The target is TusB, a subunit of a sulfurtransferase complex from Gammaproteobacteria. Its site combines a strand with neighboring loops and helices, offering backbone, nonpolar patches and charged side chains.

Target sequence: MPALHLLANPEAARTCLLAASDGDAVLLIGDGVFARRIAGRSGIRFGVLKDDAASRGLEPMAGLEVLTYDGFVEWVANFAKTVTWR

Starting nanobody: QVKLEESGGGLVQAGGSLRLSCAASERNVKIHSMAWFRQAPGAEREFVAVILLKDGSAYYADSVKGRFTISRDNAKVTVYLQMNNLKREDTAVYFCAVRTRATVSLDAESYGYWGQGTQVTVSS

Numbering is sequential along each chain, not an antibody scheme. All structures and binding effects are model predictions, and experiments could tell a different story. Each step alters the running best, initially this nanobody.

What does Asp55→Lys do in the binder's CDR2, where aspartate forms a salt bridge with target Lys50? The design ranks far lower, with no reliable placement on the target. Attraction has probably become repulsion.

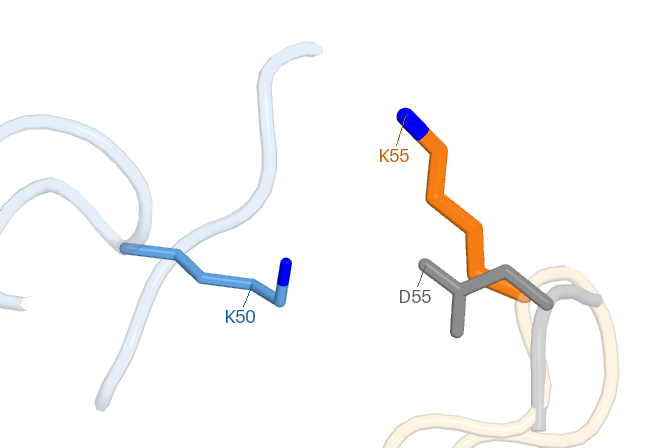
Asp55→Lys near target Lys50, with the old side chain gray, the new one orange and target residues blue. These views use one predicted model apiece and draw its polar contacts as dashes; a bond that most other predictions lack is treated as absent in the text.

How about Ala102→Pro with Thr103→Met in CDR3? The alanine touches target Asp70 and hydrogen-bonds through its backbone to Gly71 and Glu74; the threonine bonds to Glu65 and rests on Leu67. The pair ranks higher and becomes the running best. Pro102 makes backbone hydrogen bonds with target Thr68 and lies against Asp70 and Gly71, while Met103 keeps Leu67. A stiffer loop or better nonpolar packing may help, but neither swap is tested alone.

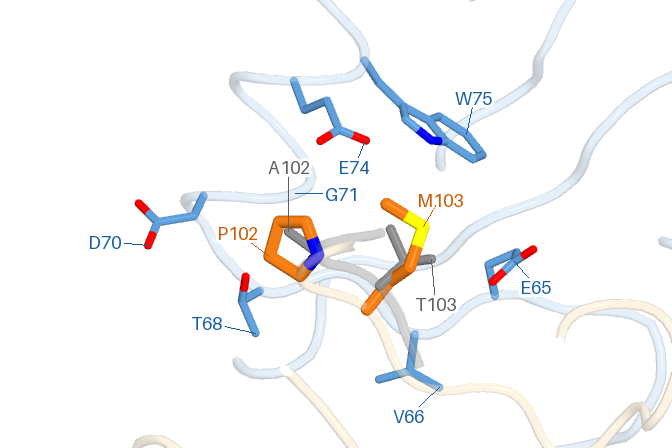
Ala102→Pro and Thr103→Met, with target Glu65, Thr68, Asp70, Gly71 and Glu74.

Further along CDR3, Leu106 covers target Pro60 and Met61, and Asp107 touches Ala62 and hydrogen-bonds to the Gly63 backbone. What follows from Leu106→Tyr with Asp107→Val? The result is computed to be strongly unfavorable, and the pose is uncertain. Valine's side chain cannot hydrogen-bond, though the bulkier tyrosine could also contribute.

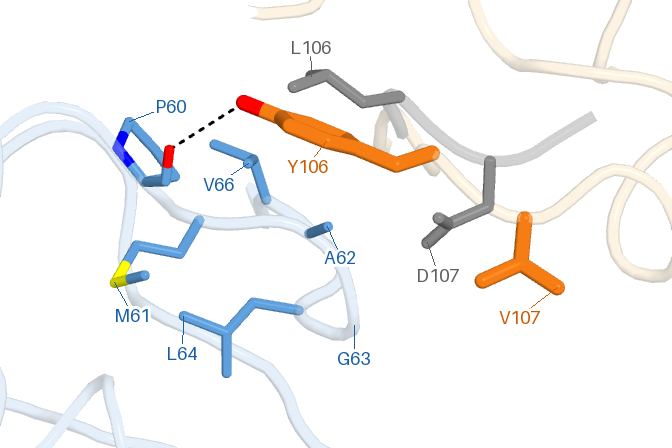
Leu106→Tyr and Asp107→Val beside target Pro60 through Leu64.

Binder Val104 touches target Val66, and their backbones hydrogen-bond. What about Val104→Tyr? It ranks far lower. Tyrosine keeps the Val66 contacts and reaches Pro60, while binder Leu52 loses target Thr68 and binder Ser57 loses its bond to Lys50. CDR2 may have shifted, but these changes hardly explain so large a drop.

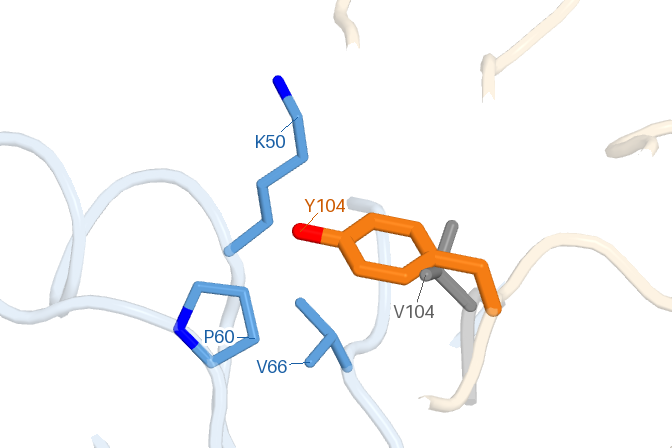
Val104→Tyr with target Lys50, Pro60 and Val66.

Does Ser105→Glu matter, when this CDR3 serine only grazes target Glu65? The design ranks far lower and has no dependable pose. Placing one acid beside another is a plausible cause.

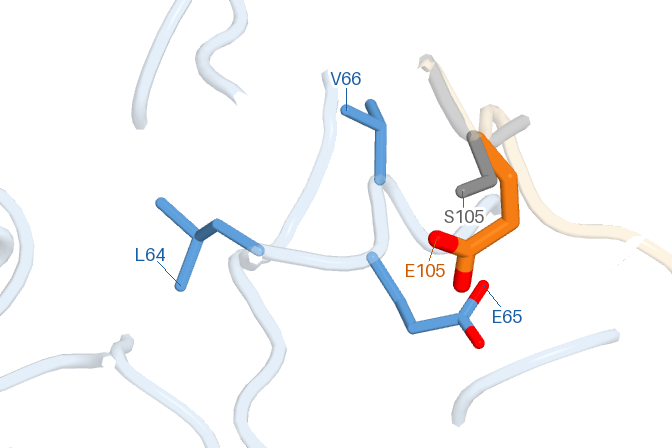
Ser105→Glu, laid onto the earlier pose, near target Leu64, Glu65 and Val66.

And Leu106→Glu, where the binder's leucine lies against target Pro60 and Met61? This is computed to be highly unfavorable, leaving the binding mode unresolved. A carboxylate probably suits that nonpolar patch poorly.

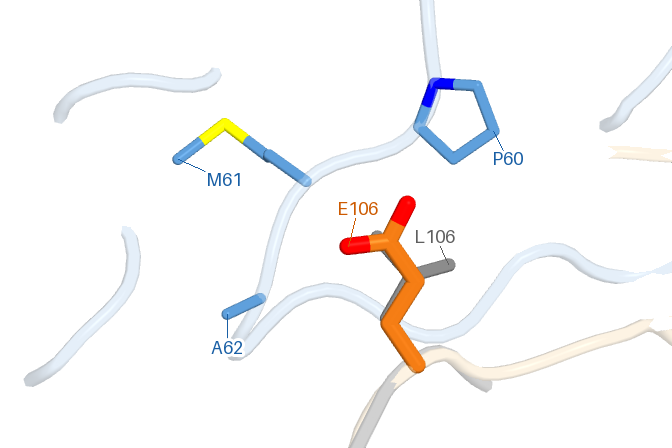
Leu106→Glu, laid onto the earlier pose, near target Pro60, Met61 and Ala62.

What comes of Val104→Trp with Ser105→Asn, replacing the binder residues that pair with target Val66 and brush Glu65? The variant ranks much lower, without a convincing pose. Extra bulk could disturb the backbone pairing, but the two effects cannot be separated.

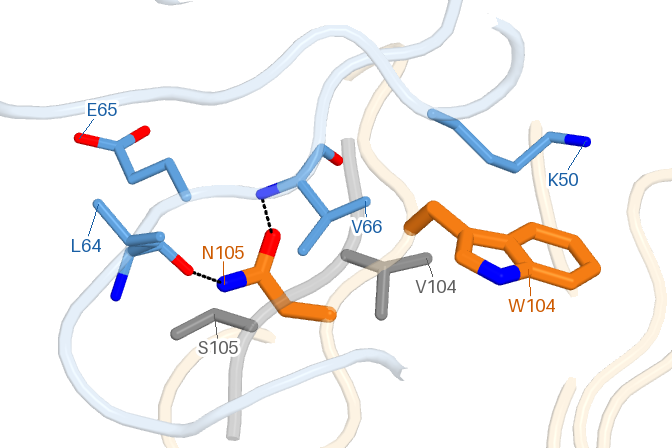
Val104→Trp and Ser105→Asn with target Lys50, Leu64, Glu65 and Val66.

How do Val104→Thr and Asp107→Glu fare, given valine's contact with target Val66 and aspartate's with Ala62 and Gly63? Together they are computed to be very unfavorable, and no trustworthy pose emerges. Threonine adds polarity at a nonpolar contact and glutamate lengthens a hydrogen-bonding side chain; either might be responsible.

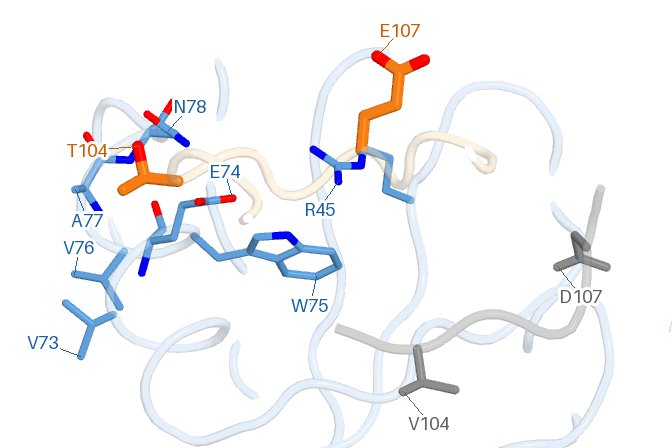
Val104→Thr and Asp107→Glu, laid onto the earlier pose, with target Arg45 and Val73 through Asn78.

In CDR2, Tyr59 leans on target Pro60. What happens with Tyr59→Thr? The ranking is about level, so the running best stays. Threonine still touches Pro60; binder Met103 gains target Trp75 as Ser57 loses its bond to Lys50. The ring seems dispensable here.

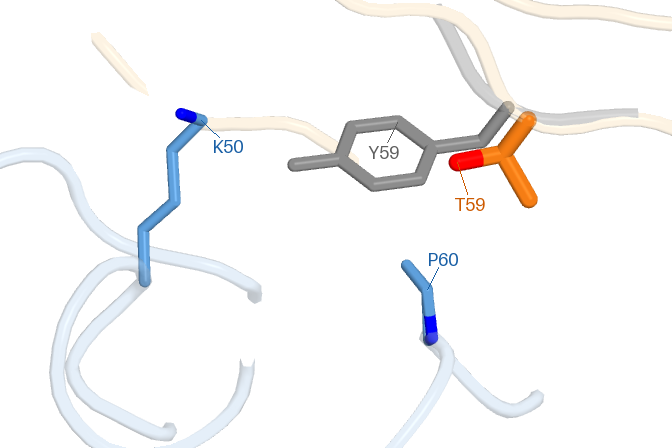
Tyr59→Thr with target Lys50 and Pro60.

By now CDR3's Arg101 forms a salt bridge with target Glu74. What is the effect of Arg101→Ala? It is computed to be roughly neutral and is not kept. Alanine only skims Glu74, but binder Pro102 now meets that residue and Met103 adds Glu65 and Trp75, perhaps compensating.

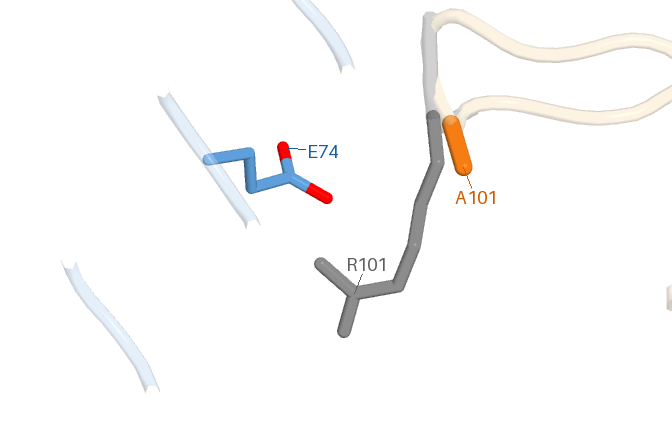
Arg101→Ala beside target Glu74.

What about Pro102→Arg, where the binder bonds to target Thr68 and nestles against Asp70 and Gly71? It ranks far lower, with no credible placement. Losing proline's backbone restraint may outweigh any attraction to the nearby acids.

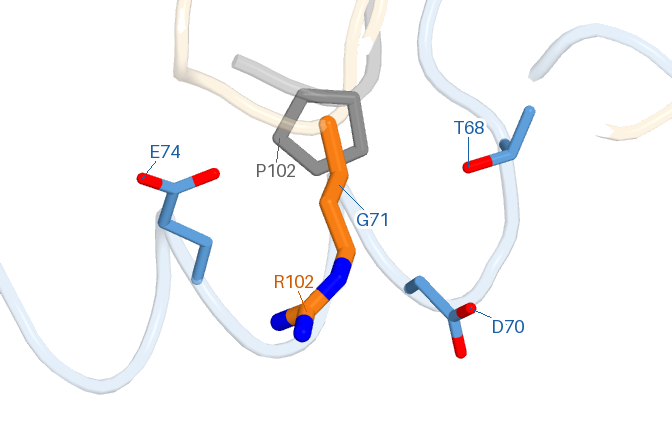
Pro102→Arg with target Thr68, Asp70, Gly71 and Glu74.

How does the binder respond to Asp55→Gln with Leu106→Phe, altering its salt bridge to target Lys50 and its contact with Pro60 and Met61? It ranks lower. Glutamine merely brushes Lys50 and Thr68, while phenylalanine spreads onto Ala62 and Val66 as well. Binder Met103 gains Trp75, but Ser57 loses Lys50 and Asp107 loses Ala62. Either the missing charge or crowding by the ring could be the cost.

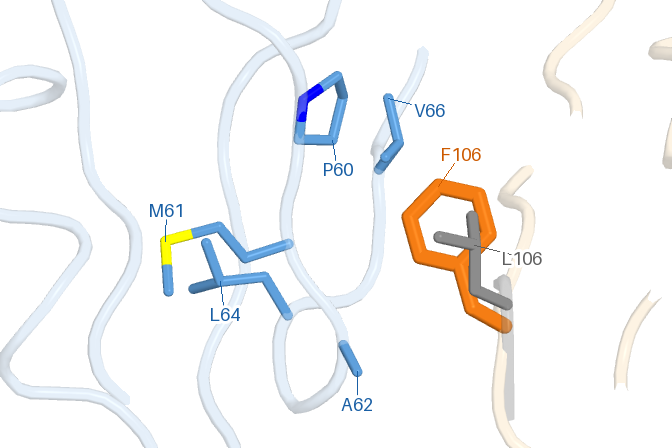
Leu106→Phe with target Pro60, Met61, Ala62, Leu64 and Val66.

CDR3's Arg99 forms a salt bridge with target Glu65. Where does Arg99→Lys land? It ranks higher and is carried forward. Lysine scarcely reaches Glu65, but binder Met103 now rests against that residue, and Arg101 against Glu74. The slimmer side chain may let its neighbors settle.

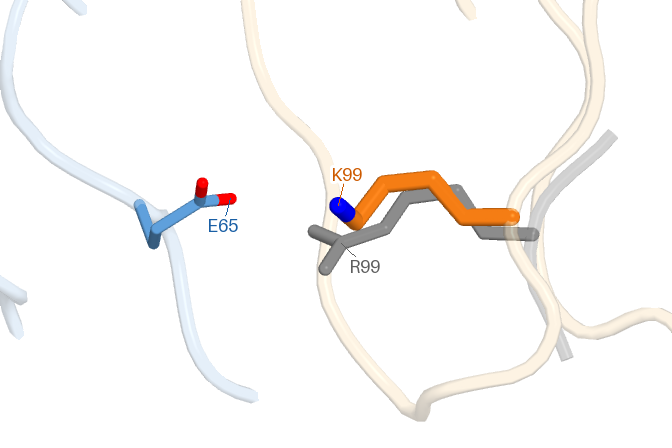
Arg99→Lys beside target Glu65.

With Lys99 in place, what does Pro102→Arg do at the contact with target Thr68, Asp70 and Gly71? Again it is computed to be strongly unfavorable. Arginine retains those contacts and bridges to Glu74, but binder Arg101 loses Glu74 and sits near the like-charged target Arg45. The arginines may compete, and proline's rigidity is gone in both attempts.

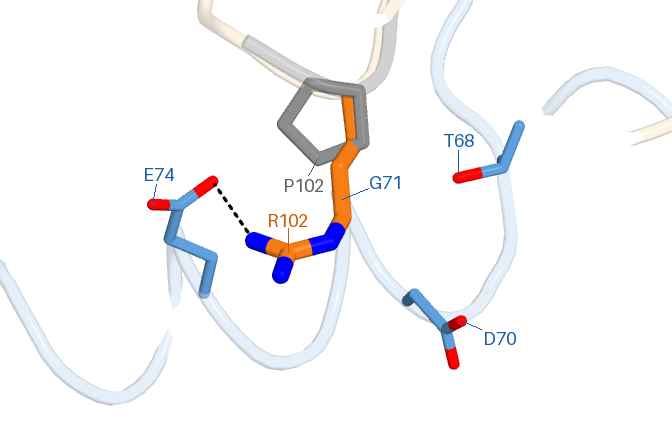
Pro102→Arg with target Thr68, Asp70, Gly71 and Glu74.

In CDR2, Leu52 touches target Lys50 and Thr68, and Ser57 now just grazes Lys50. What of Leu52→Glu with Ser57→Ala? The pair ranks lower. Glutamate gains a salt bridge with Lys50 but gives up Thr68, while alanine stays marginal. An exposed charge pair may not repay the lost packing, though the serine swap could contribute.

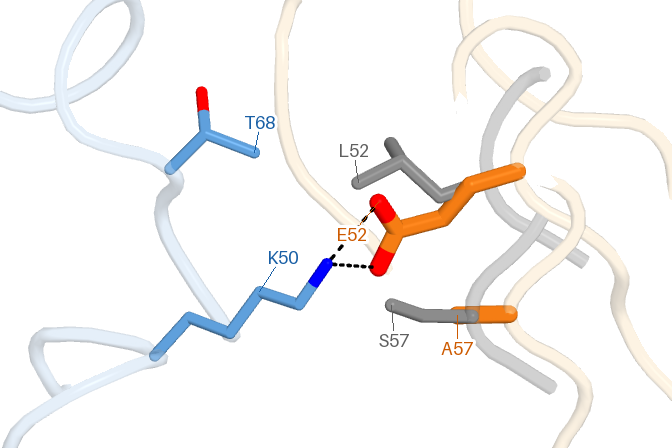
Leu52→Glu and Ser57→Ala with target Lys50 and Thr68.

What if Leu106→Phe accompanies Asp107→Ser, where the binder meets the target loop from Pro60 to Gly63? The ranking is far lower. Phenylalanine touches Pro60 and Val66 but misses Met61, and serine makes no lasting contact. The lost Gly63 bond is a likely contributor, although the ring may share the blame.

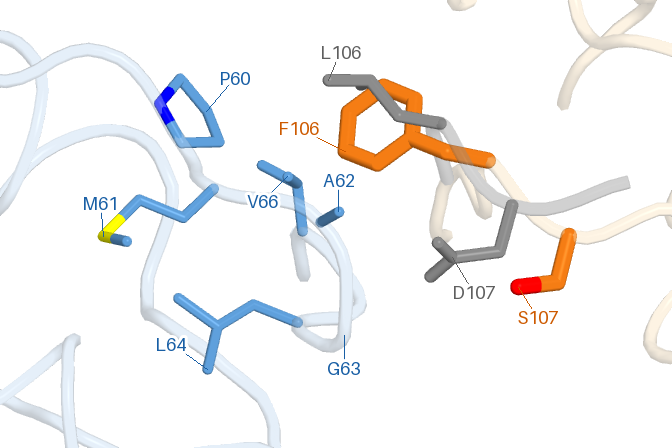
Leu106→Phe and Asp107→Ser with target Pro60 through Leu64 and Val66.

How does Val104→Pro play out, at the binder's backbone pairing with target Val66? It is computed to be highly unfavorable, and the pose is in doubt. Proline lacks an amide hydrogen, so it probably disrupts that pairing.

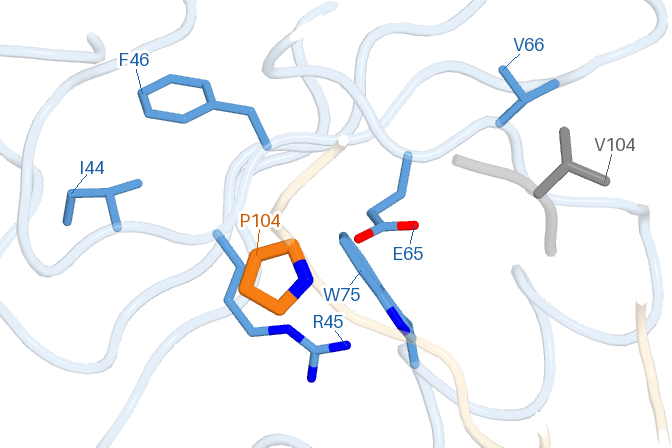
Val104→Pro, laid onto the earlier pose, with target Arg45, Glu65, Val66 and Trp75.

And Val104→Tyr, at the same Val66 contact, now that the binder carries Lys99? It ranks higher and becomes the running best. Tyrosine again keeps the backbone bond and touches Pro60 and Val66. Binder Tyr59 gains packing and a hydrogen bond with target Glu59, while Asp55 loses its Lys50 bridge and Met103 loses Glu65. Only position 99 distinguishes this from the earlier attempt, so context may matter, but the contacts do not clearly explain the reversal.

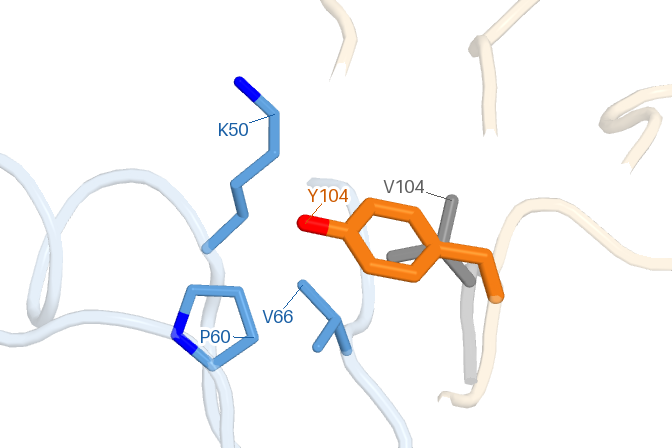
Val104→Tyr with target Lys50, Pro60 and Val66.

What does Asp107→Asn do to the binder's contact with target Ala62 and the Gly63 backbone? The design ranks far lower and cannot be placed reliably. The shapes are similar, so charge probably matters, and the failure alongside glutamate hints that length may too.

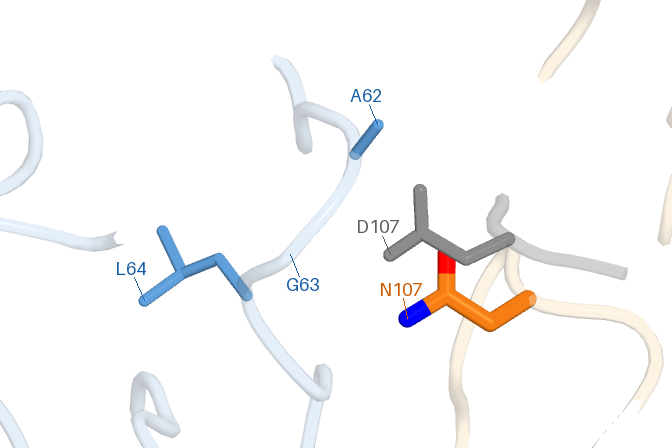
Asp107→Asn with target Ala62, Gly63 and Leu64.

The overall best carries Arg99→Lys, Ala102→Pro, Thr103→Met and Val104→Tyr. It ranks far higher than the start, with a confidently predicted interface.

Its sequence: QVKLEESGGGLVQAGGSLRLSCAASERNVKIHSMAWFRQAPGAEREFVAVILLKDGSAYYADSVKGRFTISRDNAKVTVYLQMNNLKREDTAVYFCAVKTRPMYSLDAESYGYWGQGTQVTVSS

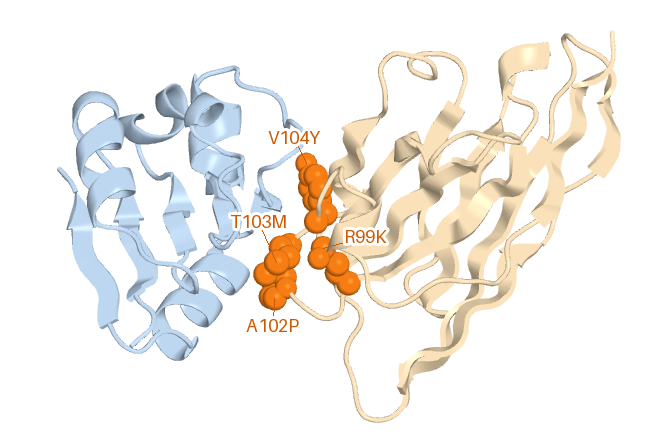
The final complex, with the target pale blue, the binder pale orange and changed side chains as orange spheres.

For this target, the predictions favor a CDR3 that follows the target's backbone, with Pro102 bonded to Thr68 and position 104 to Val66. They favor nonpolar packing by binder Met103 on Leu67 and Trp75 and by Leu106 on Pro60 and Met61, with Asp107 holding the Gly63 backbone. Lysine is preferred to arginine at 99, and tyrosine at 104 is favored only alongside it. Around this core, binder Leu52 rests on target Lys50 and Thr68, Lys54 pairs with Asp70, and framework Lys65 with Glu59. Binder positions 59 and 101 appear more forgiving.

The predictions argue against lysine at binder position 55, arginine at 102, proline at 104, glutamate at 105 or 106, and replacing Asp107. They also suggest that a new salt bridge is no sure gain here: backbone pairing and a close nonpolar fit seem to count for more.